Nanobody mutants against UPF0102 protein A3J85_06385

Target, UPF0102 protein A3J85_06385 from Desulfobacteraceae: MPDDRKFLGREGESAALEFLQTHGFKILETNFRTRAAEIDMIAKDHETLCFIEVKTRRSIKKGLPKESVTPSKQHKIILGASFYLKKHRLLESRIRFDVIEVFEKEGRFEFNLIKNAFQAG

Starting nanobody, numbered sequentially along the chain: QVQLQESGGGLVQAGGSLRLSCAASAATSRINVMGWYRQAPGKERAAAAAASRRGYTYAADSVKGRFTISRDNAKNTVYLQMNSLKPEDTAVYYCAAYVSGIPSEKYWGQGTQVTVSS

Here is the predicted structure of the unmutated complex.
């Protein structure tokens, strides 16, 4: 049988991309990979370069404490961002690390965009 | 390539209504988002409202409750119903569209003038 979690994850990321575009983000890259990290989306919010983690969940209000991006994952994302900035000669850019939570219910997605969810350093 | 054809602008008295339309043509890729920006005299172009193919919407605080955006995916057309118009809504309104693809590309219409007189 198909793995519904992997399919829903892919559709959730696609829906998050559309949501960000409706809120004025210009999407520059998806699934940026290094040996150390993968960054789900890289986008511009006006002049700010955003490194965005997509968290896809099956239901809203699981009733558990909110789960932030772990420190280990944050470190990996920050390292990946540094590589992206160096590769594209953007080291002087204004940057931000965002999280978008994606919840699926009855064939529709809901979103919670958390701007500046964590910081480098 | 995407070509955006706007219609519905014009002159209207304060308190009145207008309905803008924007049809996209020649698209070889799916159009993810269509919407409206506006540029008032002496100001920067700013987002007014947008709608995604999946039905997600955005509206600027300055127009919430007065402007309603809707989209007909089959016709690749977006509509902006503007009610309770005020002189400060006077601006050139530009249709904009994001097509599918990475990096994303935004396309612009040529703009339509909306003038609200007192």
């Amino acid at each position: 049988m198909p793995d519904d979690r992997k399919f829903l994850g892919r559709e959730g990321e696609s829906a998050a991309l559309e949501f960000l575009q409706t809120h004025g983000f210009k999407i520059l890259e998806t699934n940026f990979r290094t040996r150390a990290a993968e960054i789900d989306m890289i986008a511009k919010d006006h002049e700010t370069l955003c490194f965005i983690e997509v968290k896809t969940r099956r239901s809203i209000k699981k009733g558990l404490p909110k789960e932030s991006v772990t420190p280990s994952k944050q470190h990996k994302i920050i390292l990946g961002a540094s590589f992206y900035l160096k590769k594209h000669r953007l080291l002087e850019s204004r940057i931000r690390f965002d999280v978008i939570e994606v919840f699926e219910k009855e064939g529709r997605f809901e979103f919670n965009l958390i701007k500046n969810a964590f910081q480098a350093g | 390539q995407v070509q955006l054809q706007e219609s519905g602008g014009g002159l209207v008295q304060a308190g009145g209504s207008l309905r803008l339309s924007c049809a996209a043509s020649a698209a070889t890729s799916r159009i993810n988002v269509m919407g409206w920006y506006r540029q008032a005299p002496g100001k920067e172009r700013a987002a007014a409202a947008a709608a995604s193919r999946r039905g997600y919407t955005y509206a600027a605080d300055s127009v919430k409750g007065r402007f309603t955006i809707s989209r007909d995916n089959a016709k690749n057309t977006v509509y902006l119903q503007m009610n309770s118009l005020k002189p400060e809504d006077t601006a050139v309104y530009y249709c904009a569209a994001y097509v599918s693809g990475i990096p994303s590309e935004k396309y612009w219409g040529q703009g339509t003038q909306v003038t609200v007189s007192s």

All structures and outcomes here are computed rather than measured, and real binding may differ.

1. S29F+V33T+K106Y is a far poorer predicted binder than the starting design, which remains the running best. Of these binder positions, only Val33 in CDR1 has steady contacts, resting against Gln21 and Thr22 on the target helix. Threonine would put a hydroxyl into that packing, but the mutant cannot be placed reliably, and any of the mutations could be responsible.

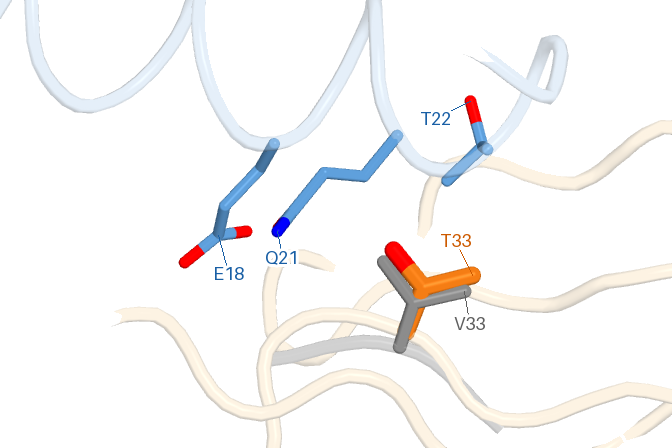
V33T overlaid on the earlier pose, with the old side chain gray, the new one orange, and target Glu18, Gln21 and Thr22 blue. Each close-up shows one of several predicted models, with close polar atoms joined by dashes; a bond that most other predictions lack is treated as absent in the text.

2. N32S+Y56F+Y58N also gives a much poorer predicted binder. In the running best, binder Asn32 hydrogen-bonds to target Gln21. In CDR2, Tyr56 hydrogen-bonds to the backbone of target Phe109, and Tyr58 covers target Thr22 and His23. Shortening two side chains and removing the Tyr56 hydroxyl could weaken all these contacts, though the mutant has no dependable pose to confirm it.

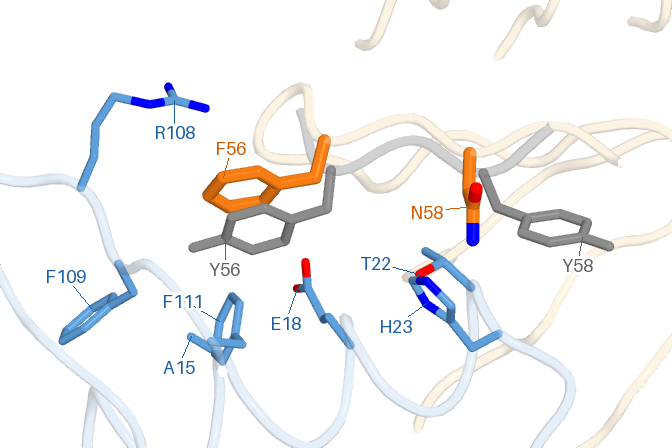
Y56F+Y58N overlaid on the earlier pose, near target Ala15, Thr22, His23, Phe109 and Phe111.

3. With R54G+Y58I+S104Y, the nanobody is a far poorer predicted binder, and its placement is uncertain. Glycine removes the CDR2 arginine that forms salt bridges with target Glu11 and Glu18, while isoleucine replaces the ring at binder position 58. Tyrosine may crowd the spot where CDR3 Ser104 hydrogen-bonds to the backbone of target Ile27. These possible costs cannot be separated.

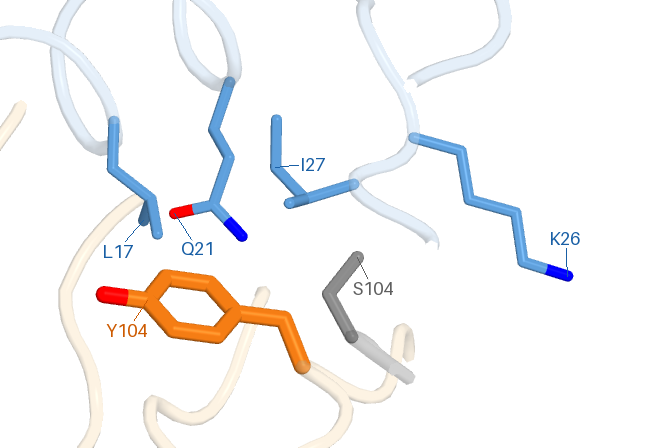
S104Y superimposed on the earlier pose, with target Leu17, Gln21, Lys26 and Ile27.

4. G55E+P103Q+S104T makes a much poorer predicted binder, with no convincing pose. Binder Gly55 only grazes target Arg108, whereas Pro103 and Ser104 hold CDR3 against the target strand at Leu28 and Ile27. Losing the rigid proline and adding a branched threonine beside it may disturb that alignment.

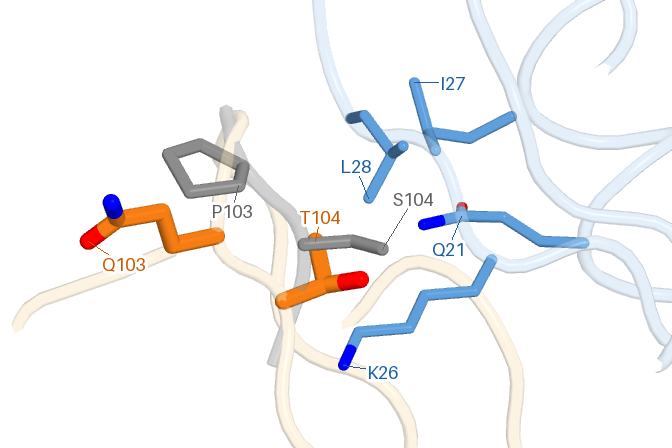
P103Q+S104T with target Gln21, Lys26, Ile27 and Leu28.

5. A50E+I102M is a far poorer predicted binder. Binder Ala50 in CDR2 sits against target Thr22, where a charged glutamate may be hard to accommodate. In CDR3, flexible methionine replaces the branched Ile102 that lies across target Ile27, Glu29 and Thr30. Either could spoil the fit, and the modelled complex is too uncertain to tell which.

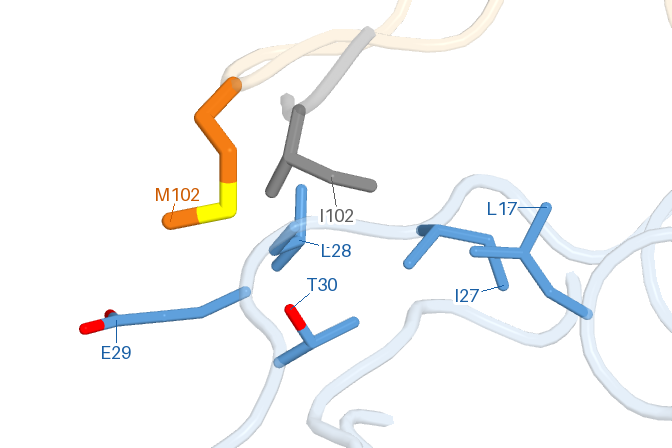
I102M laid over the earlier pose, with target Leu17 and Ile27 through Thr30.

6. Y56D+S104A yields a much poorer predicted binder, so the starting design is still the running best. Aspartate brings a charge to where binder Tyr56 meets the nonpolar target residues Ala15, Phe109 and Phe111. Alanine removes the hydroxyl that binder Ser104 offers to the backbone of target Ile27. Both are plausible reasons why the mutant finds no reliable pose.

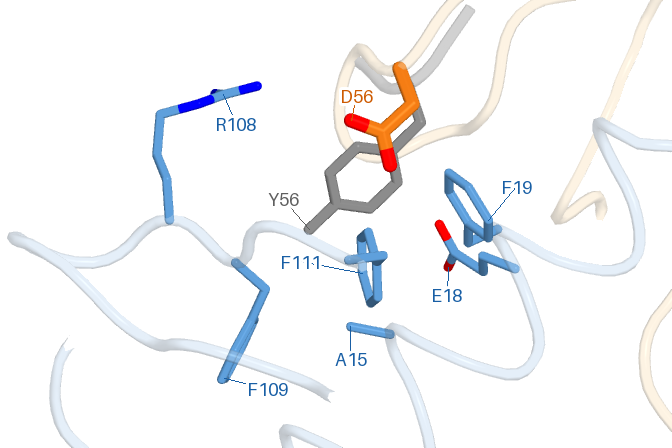
Y56D overlaid on the earlier pose, near target Ala15, Phe19, Phe109 and Phe111.

7. V99L is a better predicted binder and becomes the running best. Val99 in CDR3 has no consistent target contact, and the longer leucine only brushes target Gln21. Binder Ile102 meanwhile loses its contact with target Thr30. The gain belongs to this mutation, but the contacts do not explain it; an effect on loop shape is one possibility.

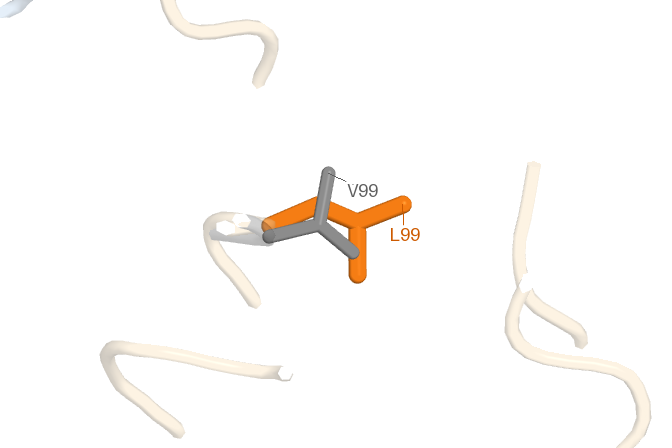
V99L, with no target residue near enough to draw.

8. Adding G55R+Y98W gives a poorer predicted binder. CDR3 Tyr98 lies against target Gln21 and Lys26 and hydrogen-bonds to the backbone of target Phe25, while tryptophan retains only a glancing contact with Gln21. The larger ring may fit badly here. Binder Arg55 finds no steady partner and could also contribute, since it adds positive charge near target Arg108.

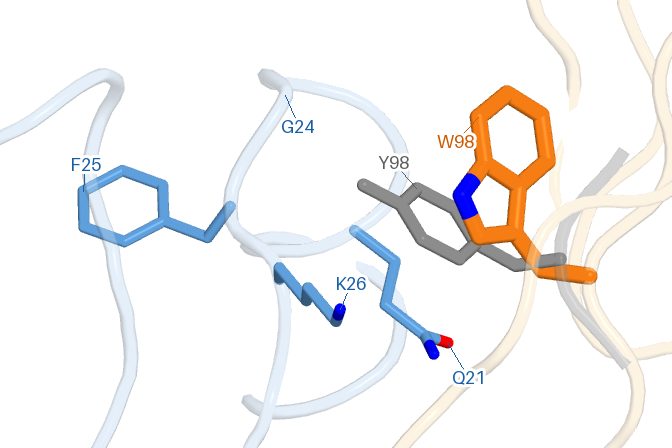
Y98W with target Gln21, Gly24, Phe25 and Lys26.

9. Y56L+Y58R produces a better predicted binder, and both CDR2 mutations join V99L in the running best. Binder Leu56 keeps the contact with target Phe111 and exchanges Ala15 and Phe109 for Phe19, so an aliphatic side chain appears acceptable on this nonpolar patch. Binder Arg58 stays against target His23 but gives up Thr22, and it forms no salt bridge. Neither mutation can be credited alone.

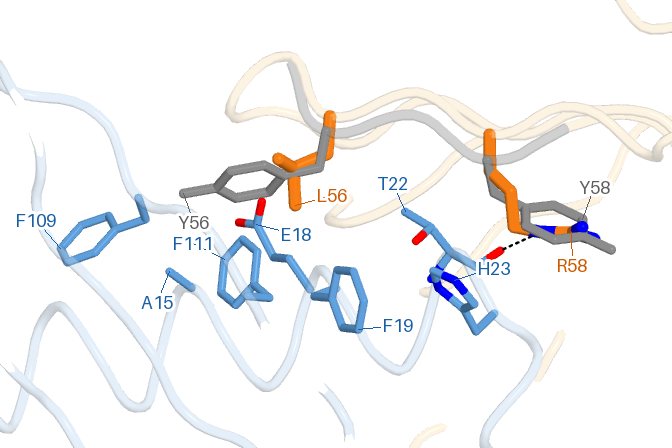
Y56L+Y58R with target Ala15, Phe19, Thr22, His23, Phe109 and Phe111.

10. R58G+I102V is a far poorer predicted binder than the running best. Binder Gly58 scarcely reaches target Thr22 and His23, while Val102 preserves the contacts with target Ile27 and Glu29. The nanobody shifts, and target Glu18 loses both its packing with binder Asn32 and its hydrogen bond to the binder backbone at Arg54. The contacts suggest that removing the side chain at position 58 is the larger cost, although it is not tested alone.

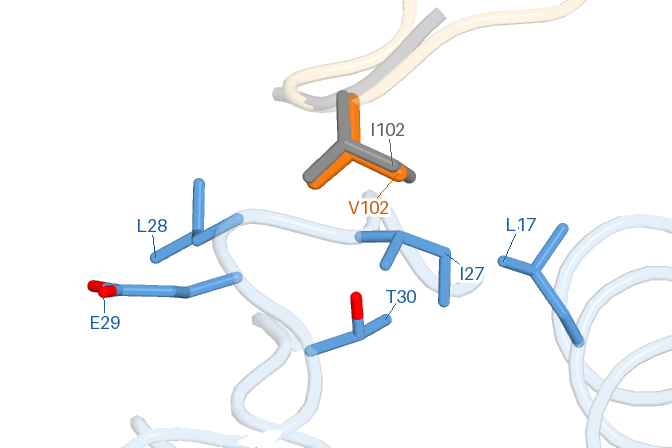
I102V with target Leu17, Ile27, Leu28, Glu29 and Thr30.

11. P103L alone makes a much poorer predicted binder, with no trustworthy placement. Binder Pro103 rests on target Leu28. Leucine is also nonpolar, so the loss suggests that proline's compact shape, or its restraint on the CDR3 backbone, matters more than hydrophobicity.

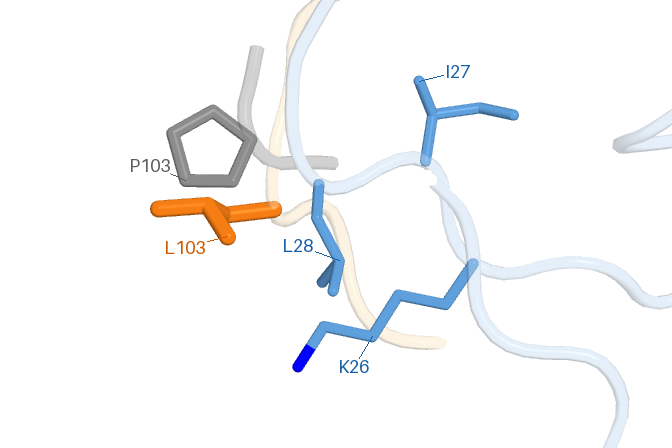
P103L beside target Lys26, Ile27 and Leu28.

12. L56Y+Y98D+I102V is a better predicted binder and becomes the running best, retaining Arg58 and Leu99. The restored binder Tyr56 hydrogen-bonds to the backbone of target Phe109 and leans on Phe111. Binder Val102 spans target Ile27, Glu29 and now Thr30. Binder Asp98 loses the tyrosine's hydrogen bond to target Phe25 and only skims Gln21.

Elsewhere in the binder, the Leu99 backbone gains a hydrogen bond to target Gln21, Ser104 gains packing against target Ile27, and Ala50 loses contact with target Thr22. Smaller side chains at 98 and 102 may let CDR3 settle more snugly, but the mutations cannot be judged separately. The presence of Val102 here does add to the suspicion that R58G caused the loss in mutant 10.

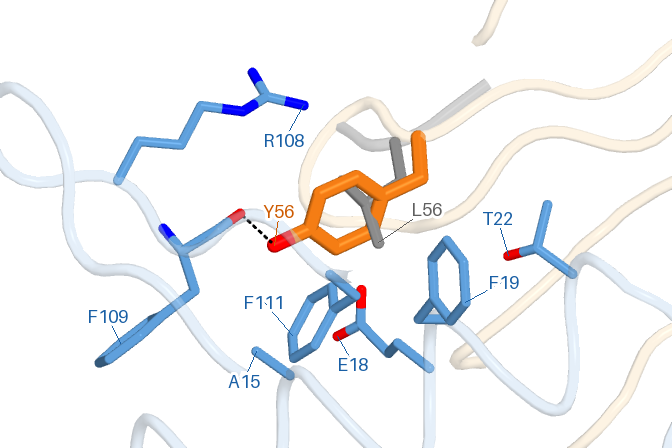
L56Y with target Ala15, Phe19, Arg108, Phe109 and Phe111.

13. R54L leaves the nanobody a far poorer predicted binder. Binder Arg54 lies along the target helix, forming salt bridges with Glu11 and Glu18 and hydrogen bonds with Ser14 and the Glu11 backbone. Leucine still touches target Ala15 and Glu18, and its backbone bonds to Glu18 and Arg108, but its side chain supplies no polar interactions. A new salt bridge from binder Arg53 to target Glu18 and added packing by binder Ala50 and Tyr56 do not compensate. This acidic stretch appears to favor a positive hydrogen-bond donor at position 54 in particular.

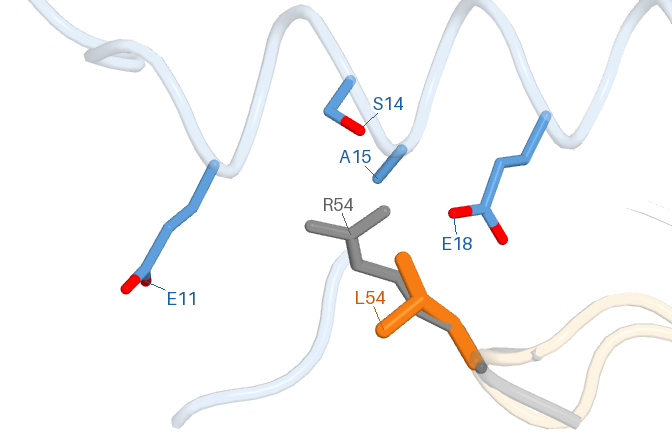
R54L with target Glu11, Ser14, Ala15 and Glu18.

14. R53Y+L99H is a poorer predicted binder. Binder position 53 in CDR2 only grazes target Glu18 with either side chain, and His99 in CDR3 keeps the backbone hydrogen bond to target Gln21. Binder Arg30 even gains a salt bridge to target Glu18, so the contacts do not account for the decline.

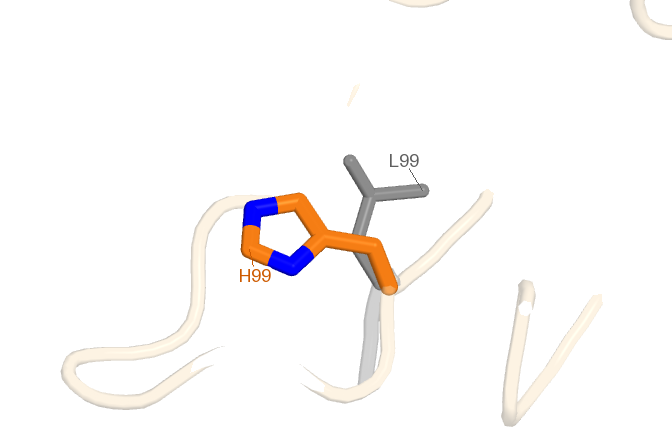
L99H, with no target residue close enough to show.

15. S52I gives a much poorer predicted binder that cannot be positioned with confidence. Ser52 in CDR2 sits against target Glu18 and hydrogen-bonds to it. Isoleucine removes the hydroxyl and adds nonpolar bulk beside a carboxylate, probably costing both the bond and the close fit.

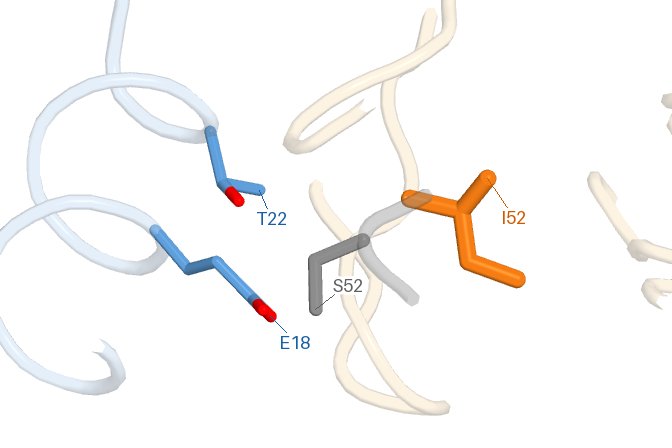
S52I superimposed on the earlier pose, with target Glu18 and Thr22.

16. S52Q+R54Y is likewise a far poorer predicted binder, with no reliable pose. Both binder positions normally engage target Glu18. Glutamine can hydrogen-bond but may be too long to replace serine, and tyrosine cannot reproduce arginine's salt bridges. The outcome agrees with the single mutants at these positions, without showing which mutation costs more.

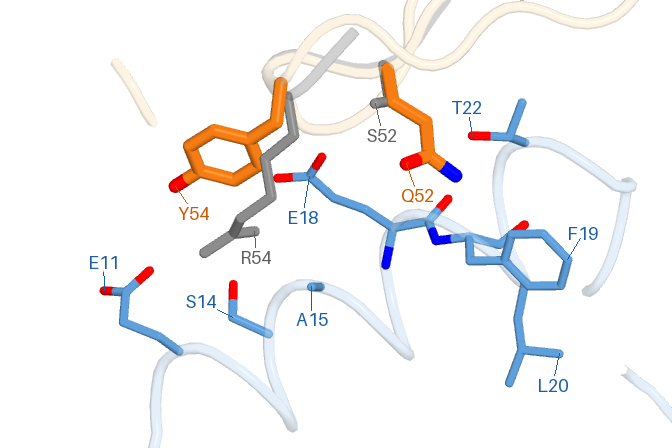
S52Q+R54Y overlaid on the earlier pose, near target Glu11, Ser14, Ala15, Glu18 and Thr22.

17. P103L, now made in the newer running best, is again a much poorer predicted binder. This time a pose is available: binder Leu103 still touches target Leu28 and makes a backbone hydrogen bond with Ile27. However, binder Ser104 loses its backbone and side-chain hydrogen bonds to target Ile27, along with its packing there. This supports the idea that proline holds its neighbor in register with the target strand.

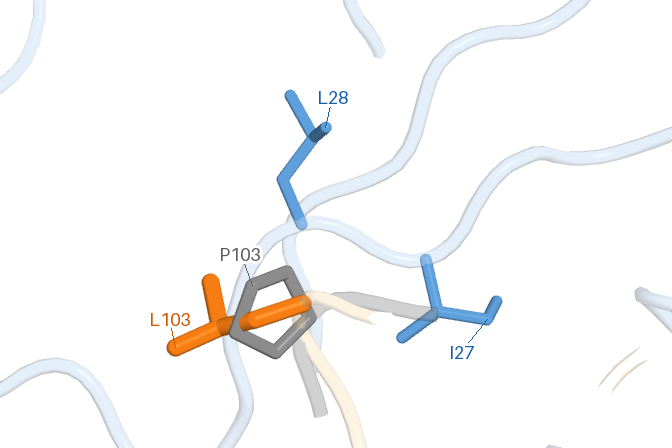
P103L with target Ile27 and Leu28.

The best design overall is mutant 12, which carries Y58R+Y98D+V99L+I102V relative to the start. It is a far better predicted binder than the starting nanobody, and its interface is modelled with moderate confidence.

Final sequence: QVQLQESGGGLVQAGGSLRLSCAASAATSRINVMGWYRQAPGKERAAAAAASRRGYTRAADSVKGRFTISRDNAKNTVYLQMNSLKPEDTAVYYCAADLSGVPSEKYWGQGTQVTVSS

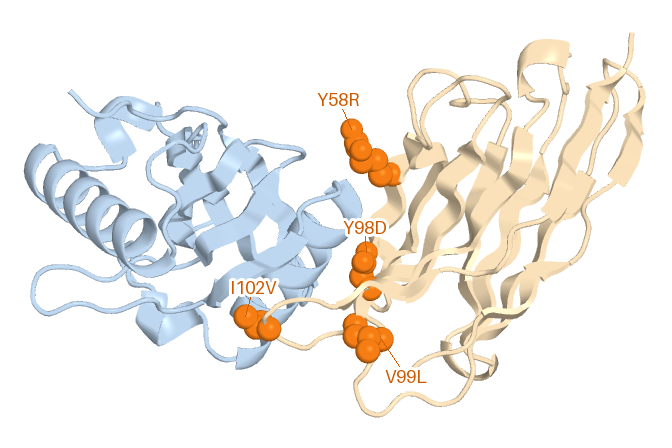
The whole final complex, with the target pale blue, the binder pale orange, and side chains that differ from the start as orange spheres.

Along the target helix, the predictions favor a binder that meets Glu11, Ser14 and Glu18 with polar groups: a small hydroxyl-bearing serine at binder position 52 and a long, positive arginine at 54. Binder Asn32 and Val33 continue the interface over target Glu18, Gln21 and Thr22, though neither is tested alone. Binder position 56 appears to suit tyrosine or leucine against the nonpolar patch around target Phe111, and position 58 a side chain long enough to reach target His23, such as arginine.

Along the target strand, the predictions favor a branched nonpolar residue at binder position 102, followed by Pro103 and Ser104 to pair CDR3 with target Ile27. Leucine is favored over valine at binder position 99, for reasons the contacts leave unclear, and position 98 need not be aromatic. The clearest mutations to avoid are S52I, R54L and P103L, each of which sharply lowers predicted binding on its own. Glycine at 58, acidic residues at 50 or 56, tryptophan at 98 and replacements of Ser104 also look unfavorable, but that evidence comes only from combined mutations.